# Minibinder substitutions against a Caenorhabditis PAZ domain-containing protein

The surface covered by the binder ran from a helix, which exposed an aspartate and a tyrosine, across strands bearing leucine, phenylalanine and methionine, to loops rich in acidic and polar side chains. It belonged to a PAZ domain-containing protein from Caenorhabditis. All structures and binding effects described here were predicted by computation, and none was measured.

Target sequence: MSLRDHLRLYHGNWMRKTDELNNLFYSRPPVTFTVYPEEEEVTGRPGILEEYIWNVRTKDPETGEMIRLTEYFRVKYGYKIKHNDEFPIFLDDNTSVLYPPEVLYVHDLGPHDHEFPNPFTIVV

Starting minibinder, 65 residues: RSPRSSEAARERAAILVILLIRKARRQGNEEVARELIRFLEQNPGASPSQIHRVVYRFRIILDSQ

Modelled complex:
């Protein structure tokens, strides 16, 4: 399940809840994701940057230059981001490296879809 | 603990601005440093999301030089 699928399934209108979700994610352990399509693994506490994917830049790890996020995925991986009208994800407050939620796949650590933190269930 | 978690998130985000001010000064960019200081002075109640957007935008500026 992608982080995008999780956000839509369990949080609904998640782009209107950025601070609530970021506060929840901050209060939980780091998450390990597989980054599609290269299947690279990254680990950290996810956060939502309230800027549209079509309008953001990310750091190219090979050159150190800031490149448009959509261009990075197109050039490096031949992947066209499907939901560029959504907000990107950063890990551990590193807003220089951004991911579309659709490419972050929760590495399965258990049998259930909702094992990724749900902001409405964490406060009990 | 939810109110304390929200306050801690804001405080941690504000630390990112302070670190970014230091980065701007190391690069000799006092204009960016002053802008970030002004942001903190003018927005003491800034949300974590607002702070993250500011940090993102100024990191772009500093890394584009």
């Amino acid at each position: 399940m992608s982080l995008r699928d999780h956000l839509r399934l369990y949080h609904g209108n998640w782009m209107r809840k950025t601070d609530e979700l970021n506060n929840l994610f901050y209060s939980r352990p780091p998450v390990t994701f597989t980054v599609y399509p290269e299947e690279e693994e990254v680990t950290g506490r996810p956060g939502i940057l309230e800027e549209y994917i079509w309008n953001v830049r990310t750091k190219d790890p090979e050159t150190g230059e800031m490149i448009r996020l959509t261009e990075y995925f197109r050039v490096k991986y031949g992947y066209k981001i499907k939901h560029n009208d959504e907000f990107p994800i950063f890990l551990d407050d590193n807003t220089s490296v951004l991911y579309p939620p659709e490419v972050l796949y929760v590495h399965d650590l258990g049998p259930h879809d909702h094992e990724f933190p749900n902001p409405f269930t964490i406060v009990v | 603990r939810s109110p304390r978690s929200s306050e801690a998130a804001r405080e941690r985000a504000a630390i990112l601005v302070i670190l970014l001010i230091r980065k701007a000064r190391r690069q000799g960019n006092e204009e960016v440093a002053r802008e970030l200081i002004r942001f903190l002075e003018q927005n003491p109640g800034a949300s974590p999301s607002q702070i993250h957007r500011v940090v993102y935008r100024f990191r772009i500026i500093l890394d584009s030089q």

The starting design met the target mainly through its third helix, from Pro48 to Ile60, with further contacts from Arg12 and Leu16 of its first helix. Each candidate was made from the incumbent, the best design up to that point, and compared with it.

## Candidate 1: R12T

With R12T, predicted binding weakened. Binder Arg12, in helix 1, had rested against target Tyr26, and the threonine variant could not be placed on the target with confidence. Arginine can lay its long chain and flat guanidinium group along an aromatic ring, which a short, branched threonine probably could not reproduce. The starting design remained the incumbent.

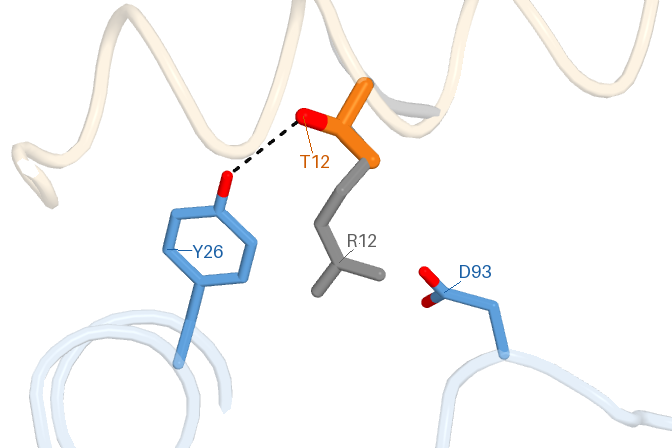
R12T near target Tyr26 and Asp93, with the old side chain in gray, the new one in orange and target residues in blue. Only one of the repeated predictions is pictured each time, with dashes for its possible hydrogen bonds; the text goes by what most predictions agree on, which may be fewer bonds.

## Candidate 2: L16V

For binding to the target, L16V was predicted to be harmful. Binder Leu16, one turn further along helix 1, had packed against target Asp93, but no reliable complex emerged with valine. Valine is a carbon shorter and less suited to a helix, so either lost reach or a less stable helix could have been responsible. Leucine was retained.

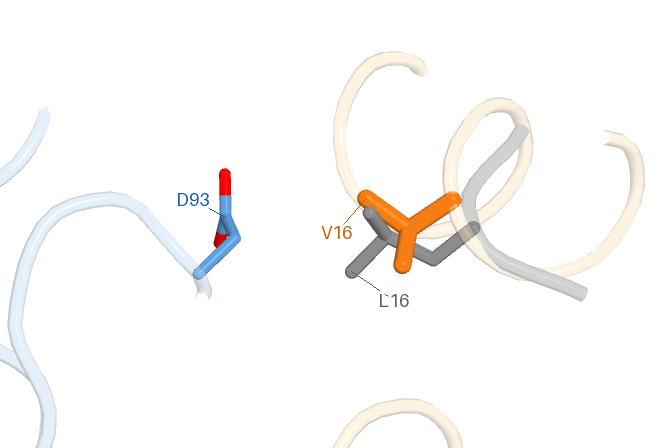
L16V beside target Asp93.

## Candidate 3: Y56M

The modelled effect of Y56M on binding was strongly detrimental. Binder Tyr56, in helix 3, had sat among target Leu49, Val56, Thr95 and Leu98 and hydrogen-bonded to the backbone of target Arg57. The variant had no dependable binding mode and was dropped. Methionine is hydrophobic but has neither a broad ring nor a hydroxyl, suggesting that this site needed more than a greasy side chain.

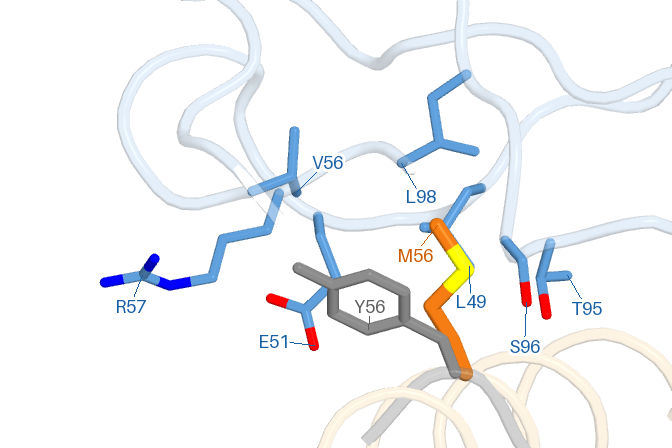
Y56M laid onto the earlier pose, among target Leu49, Val56, Arg57, Thr95 and Leu98.

## Candidate 4: S6P/P48D/S49R/R59M

With S6P/P48D/S49R/R59M, computed binding weakened sharply. Binder Ser6 had made no steady contact, Pro48 and Ser49 had engaged target Asp19, and Arg59 had hydrogen-bonded to target Thr95 and the Asp93 backbone. The variant's placement was uncertain. A proline in helix 1, a negative charge beside Asp19 and lost hydrogen bonds were all plausible causes that could not be separated. The set was discarded.

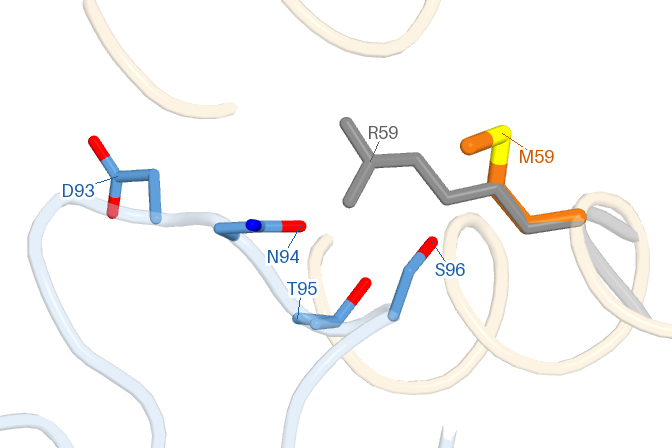
R59M laid onto the earlier pose, near target Asp93, Asn94, Thr95 and Ser96.

## Candidate 5: R57P

For predicted binding, R57P was very harmful. Binder Arg57 had formed a salt bridge with target Glu51, and the proline variant gave no trustworthy pose. Proline lacks the backbone hydrogen that helical hydrogen bonding requires, so it probably distorted helix 3 right beside binder Tyr56. The result therefore said little about the salt bridge itself. The incumbent stood.

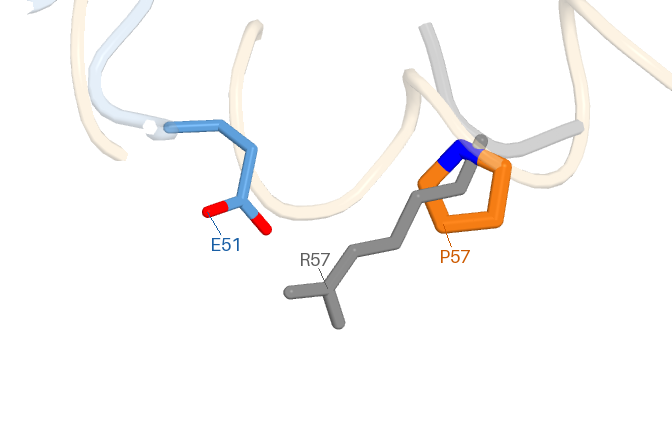
R57P beside target Glu51.

## Candidate 6: R12E/P48V/H52F/Y56R

The predicted effect of R12E/P48V/H52F/Y56R was severely detrimental. Binder Arg12 had contacted target Tyr26, binder Pro48 target Asp19, and binder His52 target Phe90 and Asp93, while binder Tyr56 had occupied the patch around target Leu49. No convincing complex was obtained, and the candidate was dropped. A charged arginine in that largely nonpolar patch may have been costly, but the contribution of each substitution was unresolved.

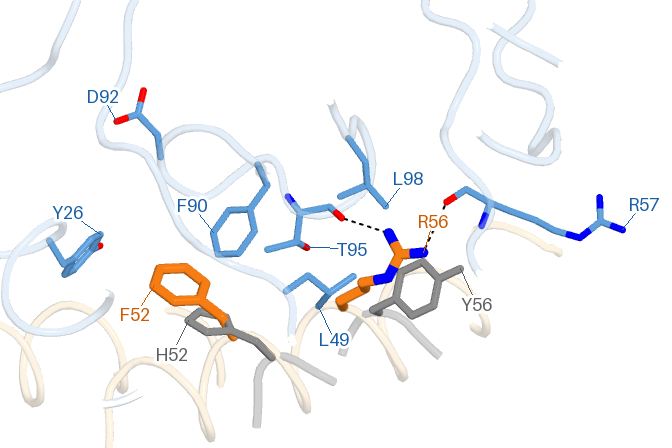
Y56R and H52F among target Tyr26, Leu49, Arg57, Phe90 and Leu98.

## Candidate 7: S49A

With S49A, modelled binding weakened. Binder Ser49, near the start of helix 3, had hydrogen-bonded to target Asp19 through both backbone and side chain. Alanine kept the backbone bond and packed against target Glu50, but had no hydroxyl to offer the Asp19 carboxylate. The new packing apparently did not repay that loss, and serine stayed.

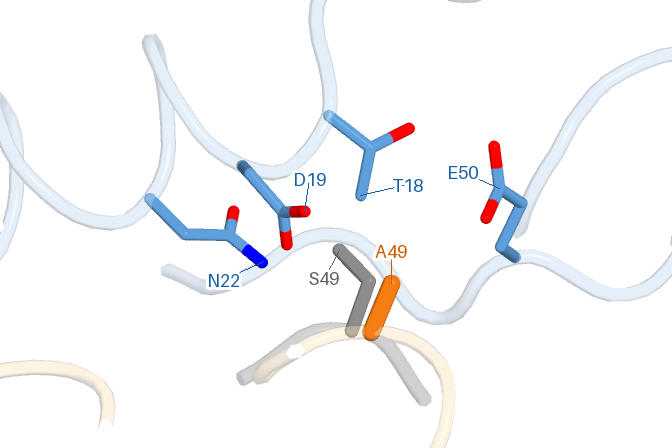
S49A with target Thr18, Asp19, Asn22 and Glu50.

## Candidate 8: R57Y

For binding to the target, R57Y was predicted to be of little consequence. Binder Arg57's salt bridge to target Glu51 disappeared, tyrosine found no lasting contact, and binder Arg53 also stopped packing on Glu51. The bridge thus seemed dispensable, which supported helix distortion as the explanation for R57P. Lacking a clear gain, R57Y was not carried forward.

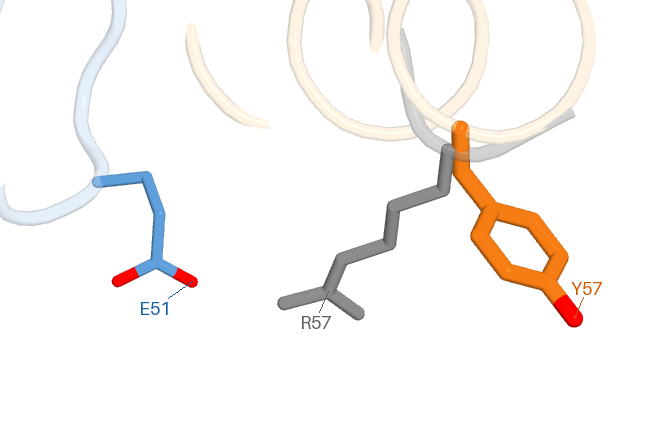
R57Y beside target Glu51.

## Candidate 9: R12H

The computed effect of R12H on binding was detrimental. In place of binder Arg12's contact with target Tyr26, there was no reliable pose to inspect. Histidine can stack with aromatic rings, but it is shorter than arginine and mostly uncharged, so a flat group alone appeared insufficient here. Arginine was kept.

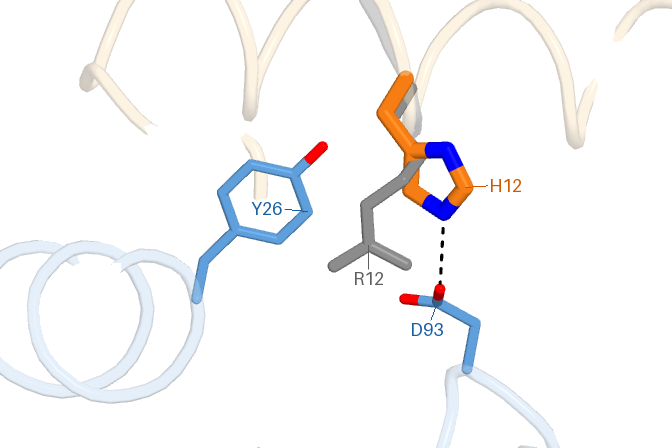
R12H near target Tyr26 and Asp93.

## Candidate 10: R12Q

With R12Q, predicted binding fell steeply. Glutamine preserved some of the flexible length that binder Arg12 had laid against target Tyr26, yet the variant could not be positioned confidently and was rejected. This again suggested a need for arginine's full reach or its guanidinium group. The contacts did not explain why glutamine fared worse than threonine or histidine.

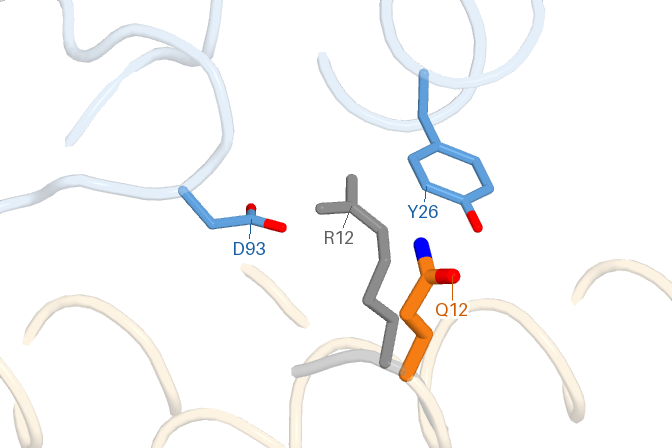
R12Q laid onto the earlier pose, near target Tyr26 and Asp93.

## Candidate 11: S5A/R12Y/H52N/R57K

For modelled binding, S5A/R12Y/H52N/R57K was very harmful. Binder Ser5 had only grazed target Asn23, whereas binder Arg12 had met target Tyr26, binder His52 target Phe90 and Asp93, and binder Arg57 target Glu51. The new arrangement was undetermined. Earlier single substitutions made the loss of Arg12 a reasonable suspect, although this candidate isolated nothing. The starting design remained the incumbent.

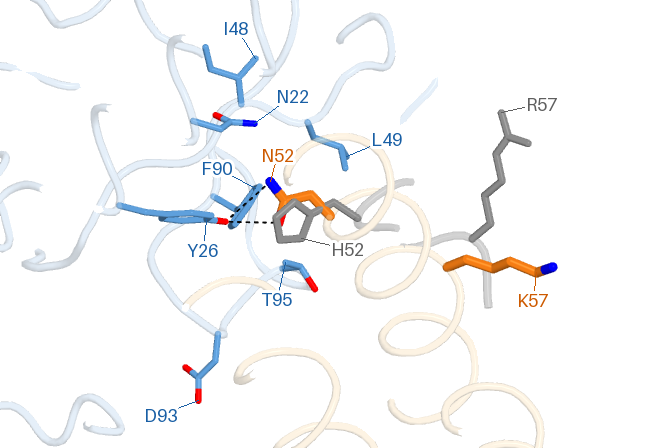
H52N and R57K with target Asn22, Tyr26, Leu49, Phe90 and Asp93.

## Candidate 12: S5T

The predicted effect of S5T on binding was essentially neutral. Binder Ser5, early in helix 1, had brushed target Asn23, and threonine made no persistent contact. Exchanging one small hydroxyl side chain for another at the rim probably left the interface much as it was. The substitution was not adopted.

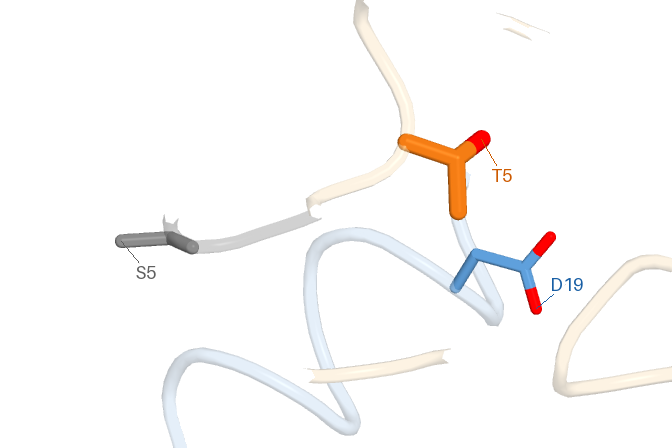
S5T near target Asp19, with the old binder laid onto the new pose.

## Candidate 13: H52W

With H52W, computed binding weakened greatly. Binder His52, one turn before Tyr56 in helix 3, had packed against target Phe90 and hydrogen-bonded to target Asp93. The tryptophan variant yielded no credible pose and was dropped. Its fused double ring may have been too large for the space beside Phe90.

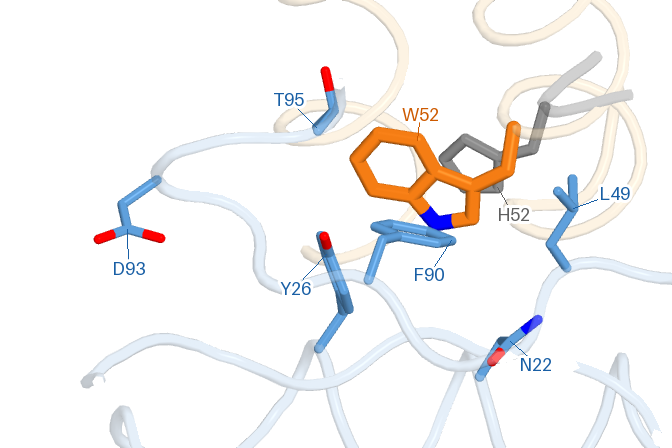
H52W among target Asn22, Tyr26, Leu49, Phe90 and Asp93.

## Candidate 14: H52F

For binding to the target, H52F was predicted to be highly beneficial. Binder Phe52 gave up histidine's hydrogen bond to target Asp93, kept the contact with target Phe90, and added packing against target Asn22, Tyr26 and Gly47. A single nonpolar ring apparently suited this partly aromatic site better than polar histidine or bulky tryptophan.

The pose also shifted. In helix 1, the backbone of binder Ser5 gained a hydrogen bond to target Ser27, and binder Ala9 settled against target Asn23 and Tyr26. Binder Leu16 left target Asp93, binder Ser49 lost its backbone bond to target Asp19, and binder Arg53 stopped packing on target Glu50. The candidate became the incumbent. H52F had also been present in candidate 6, where its companions evidently masked the benefit.

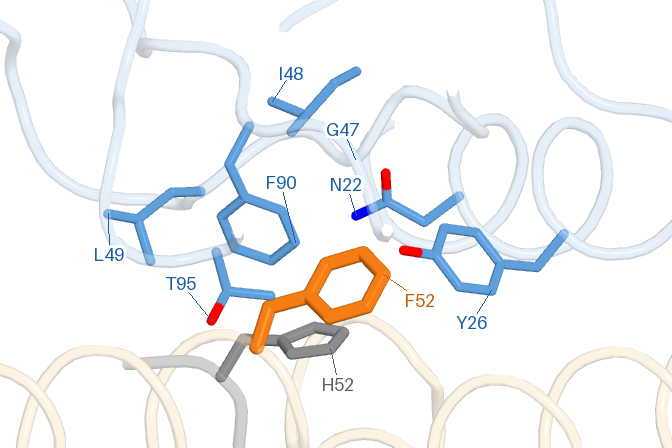
H52F among target Asn22, Tyr26, Gly47, Leu49 and Phe90.

## Candidate 15: S6D/R12T/Y56L/R59S

The modelled effect of S6D/R12T/Y56L/R59S was strongly detrimental. In the incumbent, binder Ser6 had lightly touched target Asn23, and binder Arg12 had packed on target Tyr26 and Arg45 while hydrogen-bonding to the Tyr26 backbone. Binder Tyr56 had held its nonpolar patch and backbone bond, and binder Arg59 had bonded to target Thr95 and Ser96.

The variant lacked a well-defined pose. Shortening Arg12 and removing the Tyr56 ring both echoed earlier losses, though neither could be singled out here. The H52F design remained the incumbent.

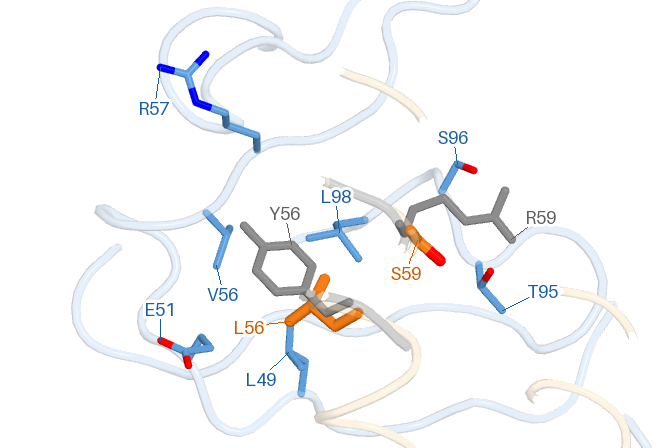
Y56L and R59S laid onto the earlier pose, near target Leu49, Val56, Arg57, Thr95, Ser96 and Leu98.

## Candidate 16: R59Q

With R59Q, predicted binding improved. Binder Gln59, late in helix 3, kept the hydrogen bond to target Thr95 and the packing on target Ser96, but lost arginine's hydrogen bond to Ser96. One turn away, binder Asp63 exchanged its own bond to Ser96 for a salt bridge with target Lys59. A neutral amide may have satisfied the polar loop while freeing Asp63 to pair with the lysine. R59Q joined H52F in the incumbent.

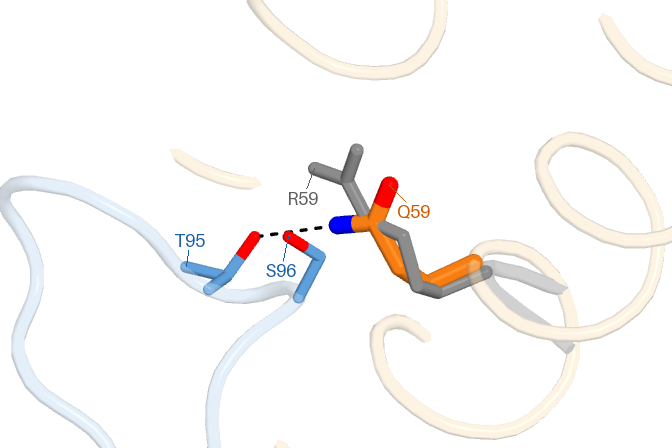
R59Q beside target Thr95 and Ser96.

## Candidate 17: S5E/S6I/S47T/P48T

For computed binding, S5E/S6I/S47T/P48T was beneficial. In helix 1, binder Glu5 lost serine's hydrogen bonds to target Ser27 and only skimmed it, while binder Ile6 packed on target Asn23, which serine had scarcely reached. Binder Thr47, in the loop before helix 3, likewise turned a marginal touch on target Asp19 into packing.

Binder Pro48 had rested on target Asn22 and Asn23. Thr48 kept the Asn22 contact, hydrogen-bonded to Asn23 and made a backbone bond to target Asp19. Binder Ser49 regained its backbone bond to Asp19 and also bonded to that residue's backbone. Replacing proline exposes an amide hydrogen at the start of a helix, a natural partner for a carboxylate, which may explain part of the gain. No substitution was tested alone, and all four entered the incumbent.

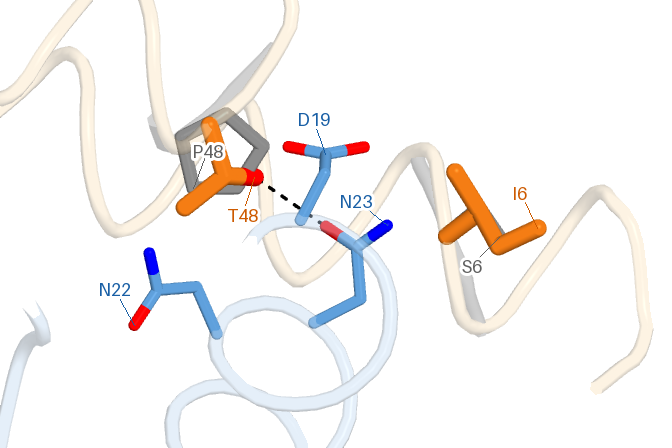
P48T and S6I with target Asp19, Asn22 and Asn23.

## Candidate 18: L16A

The predicted effect of L16A on binding was severely detrimental. Binder Leu16 had by then packed against target Tyr26, Phe90, Asp92 and Thr95, whereas alanine met only target Asp93. Binder Arg12, Ala13 and Phe52 also lost packing on target Arg45, Tyr26 and Asn22, respectively.

A new hydrogen bond from binder Thr47 to target Asp19, and packing of binder Val55 and Tyr56 on target Thr95, did not compensate. Together with L16V, this suggested that leucine's reach was needed to fill the space between helix 1 and the target. Leucine was retained.

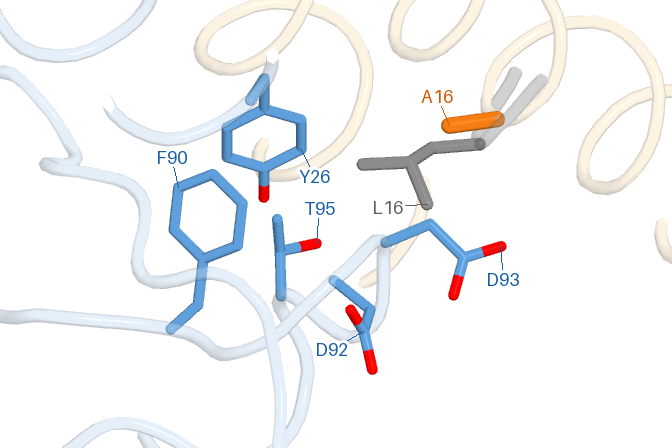
L16A among target Tyr26, Phe90, Asp92, Asp93 and Thr95.

## The final design and what the target favored

The best design was candidate 17, which carried S5E/S6I/S47T/P48T/H52F/R59Q. It was predicted to bind far better than the start, with a confidently modelled interface.

Final sequence: RSPREIEAARERAAILVILLIRKARRQGNEEVARELIRFLEQNPGATTSQIFRVVYRFQIILDSQ

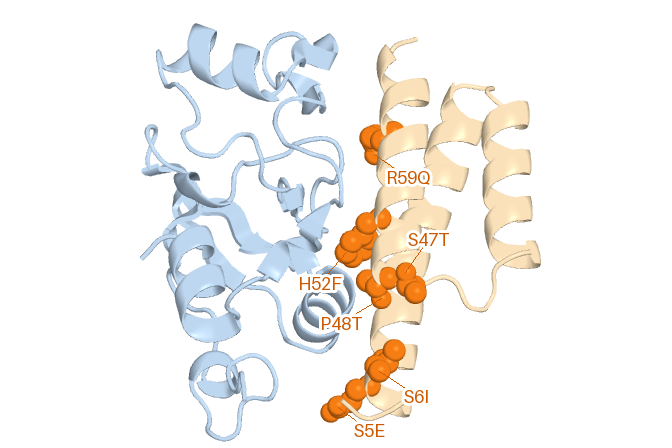
The whole final complex, with the target in pale blue, the binder in pale orange and side chains that differ from the start as orange spheres.

The predictions favored a core of three binder side chains: phenylalanine at 52 and leucine at 16 against target Tyr26 and Phe90, and tyrosine at 56 on target Leu49, Val56 and Leu98, bonded to the target Arg57 backbone. At binder position 12, arginine against target Tyr26 outperformed every replacement tried, although it ended up near the like charge of target Arg45.

Around that core, the models favored polar partners. Small hydroxyl-bearing residues at binder positions 47 to 49 suited target Asp19, Asn22 and Asn23, with binder Ile6 packing alongside, though only Ser49 was tested individually. At the other end, binder Gln59 suited target Thr95 and Ser96, with binder Asp63 paired to target Lys59. Binder position 5 tolerated threonine, and position 57 tolerated tyrosine.

The predictions argued against shortening binder Leu16, replacing Arg12 or Tyr56, removing the Ser49 hydroxyl, enlarging position 52 to tryptophan, or placing proline in the middle of helix 3.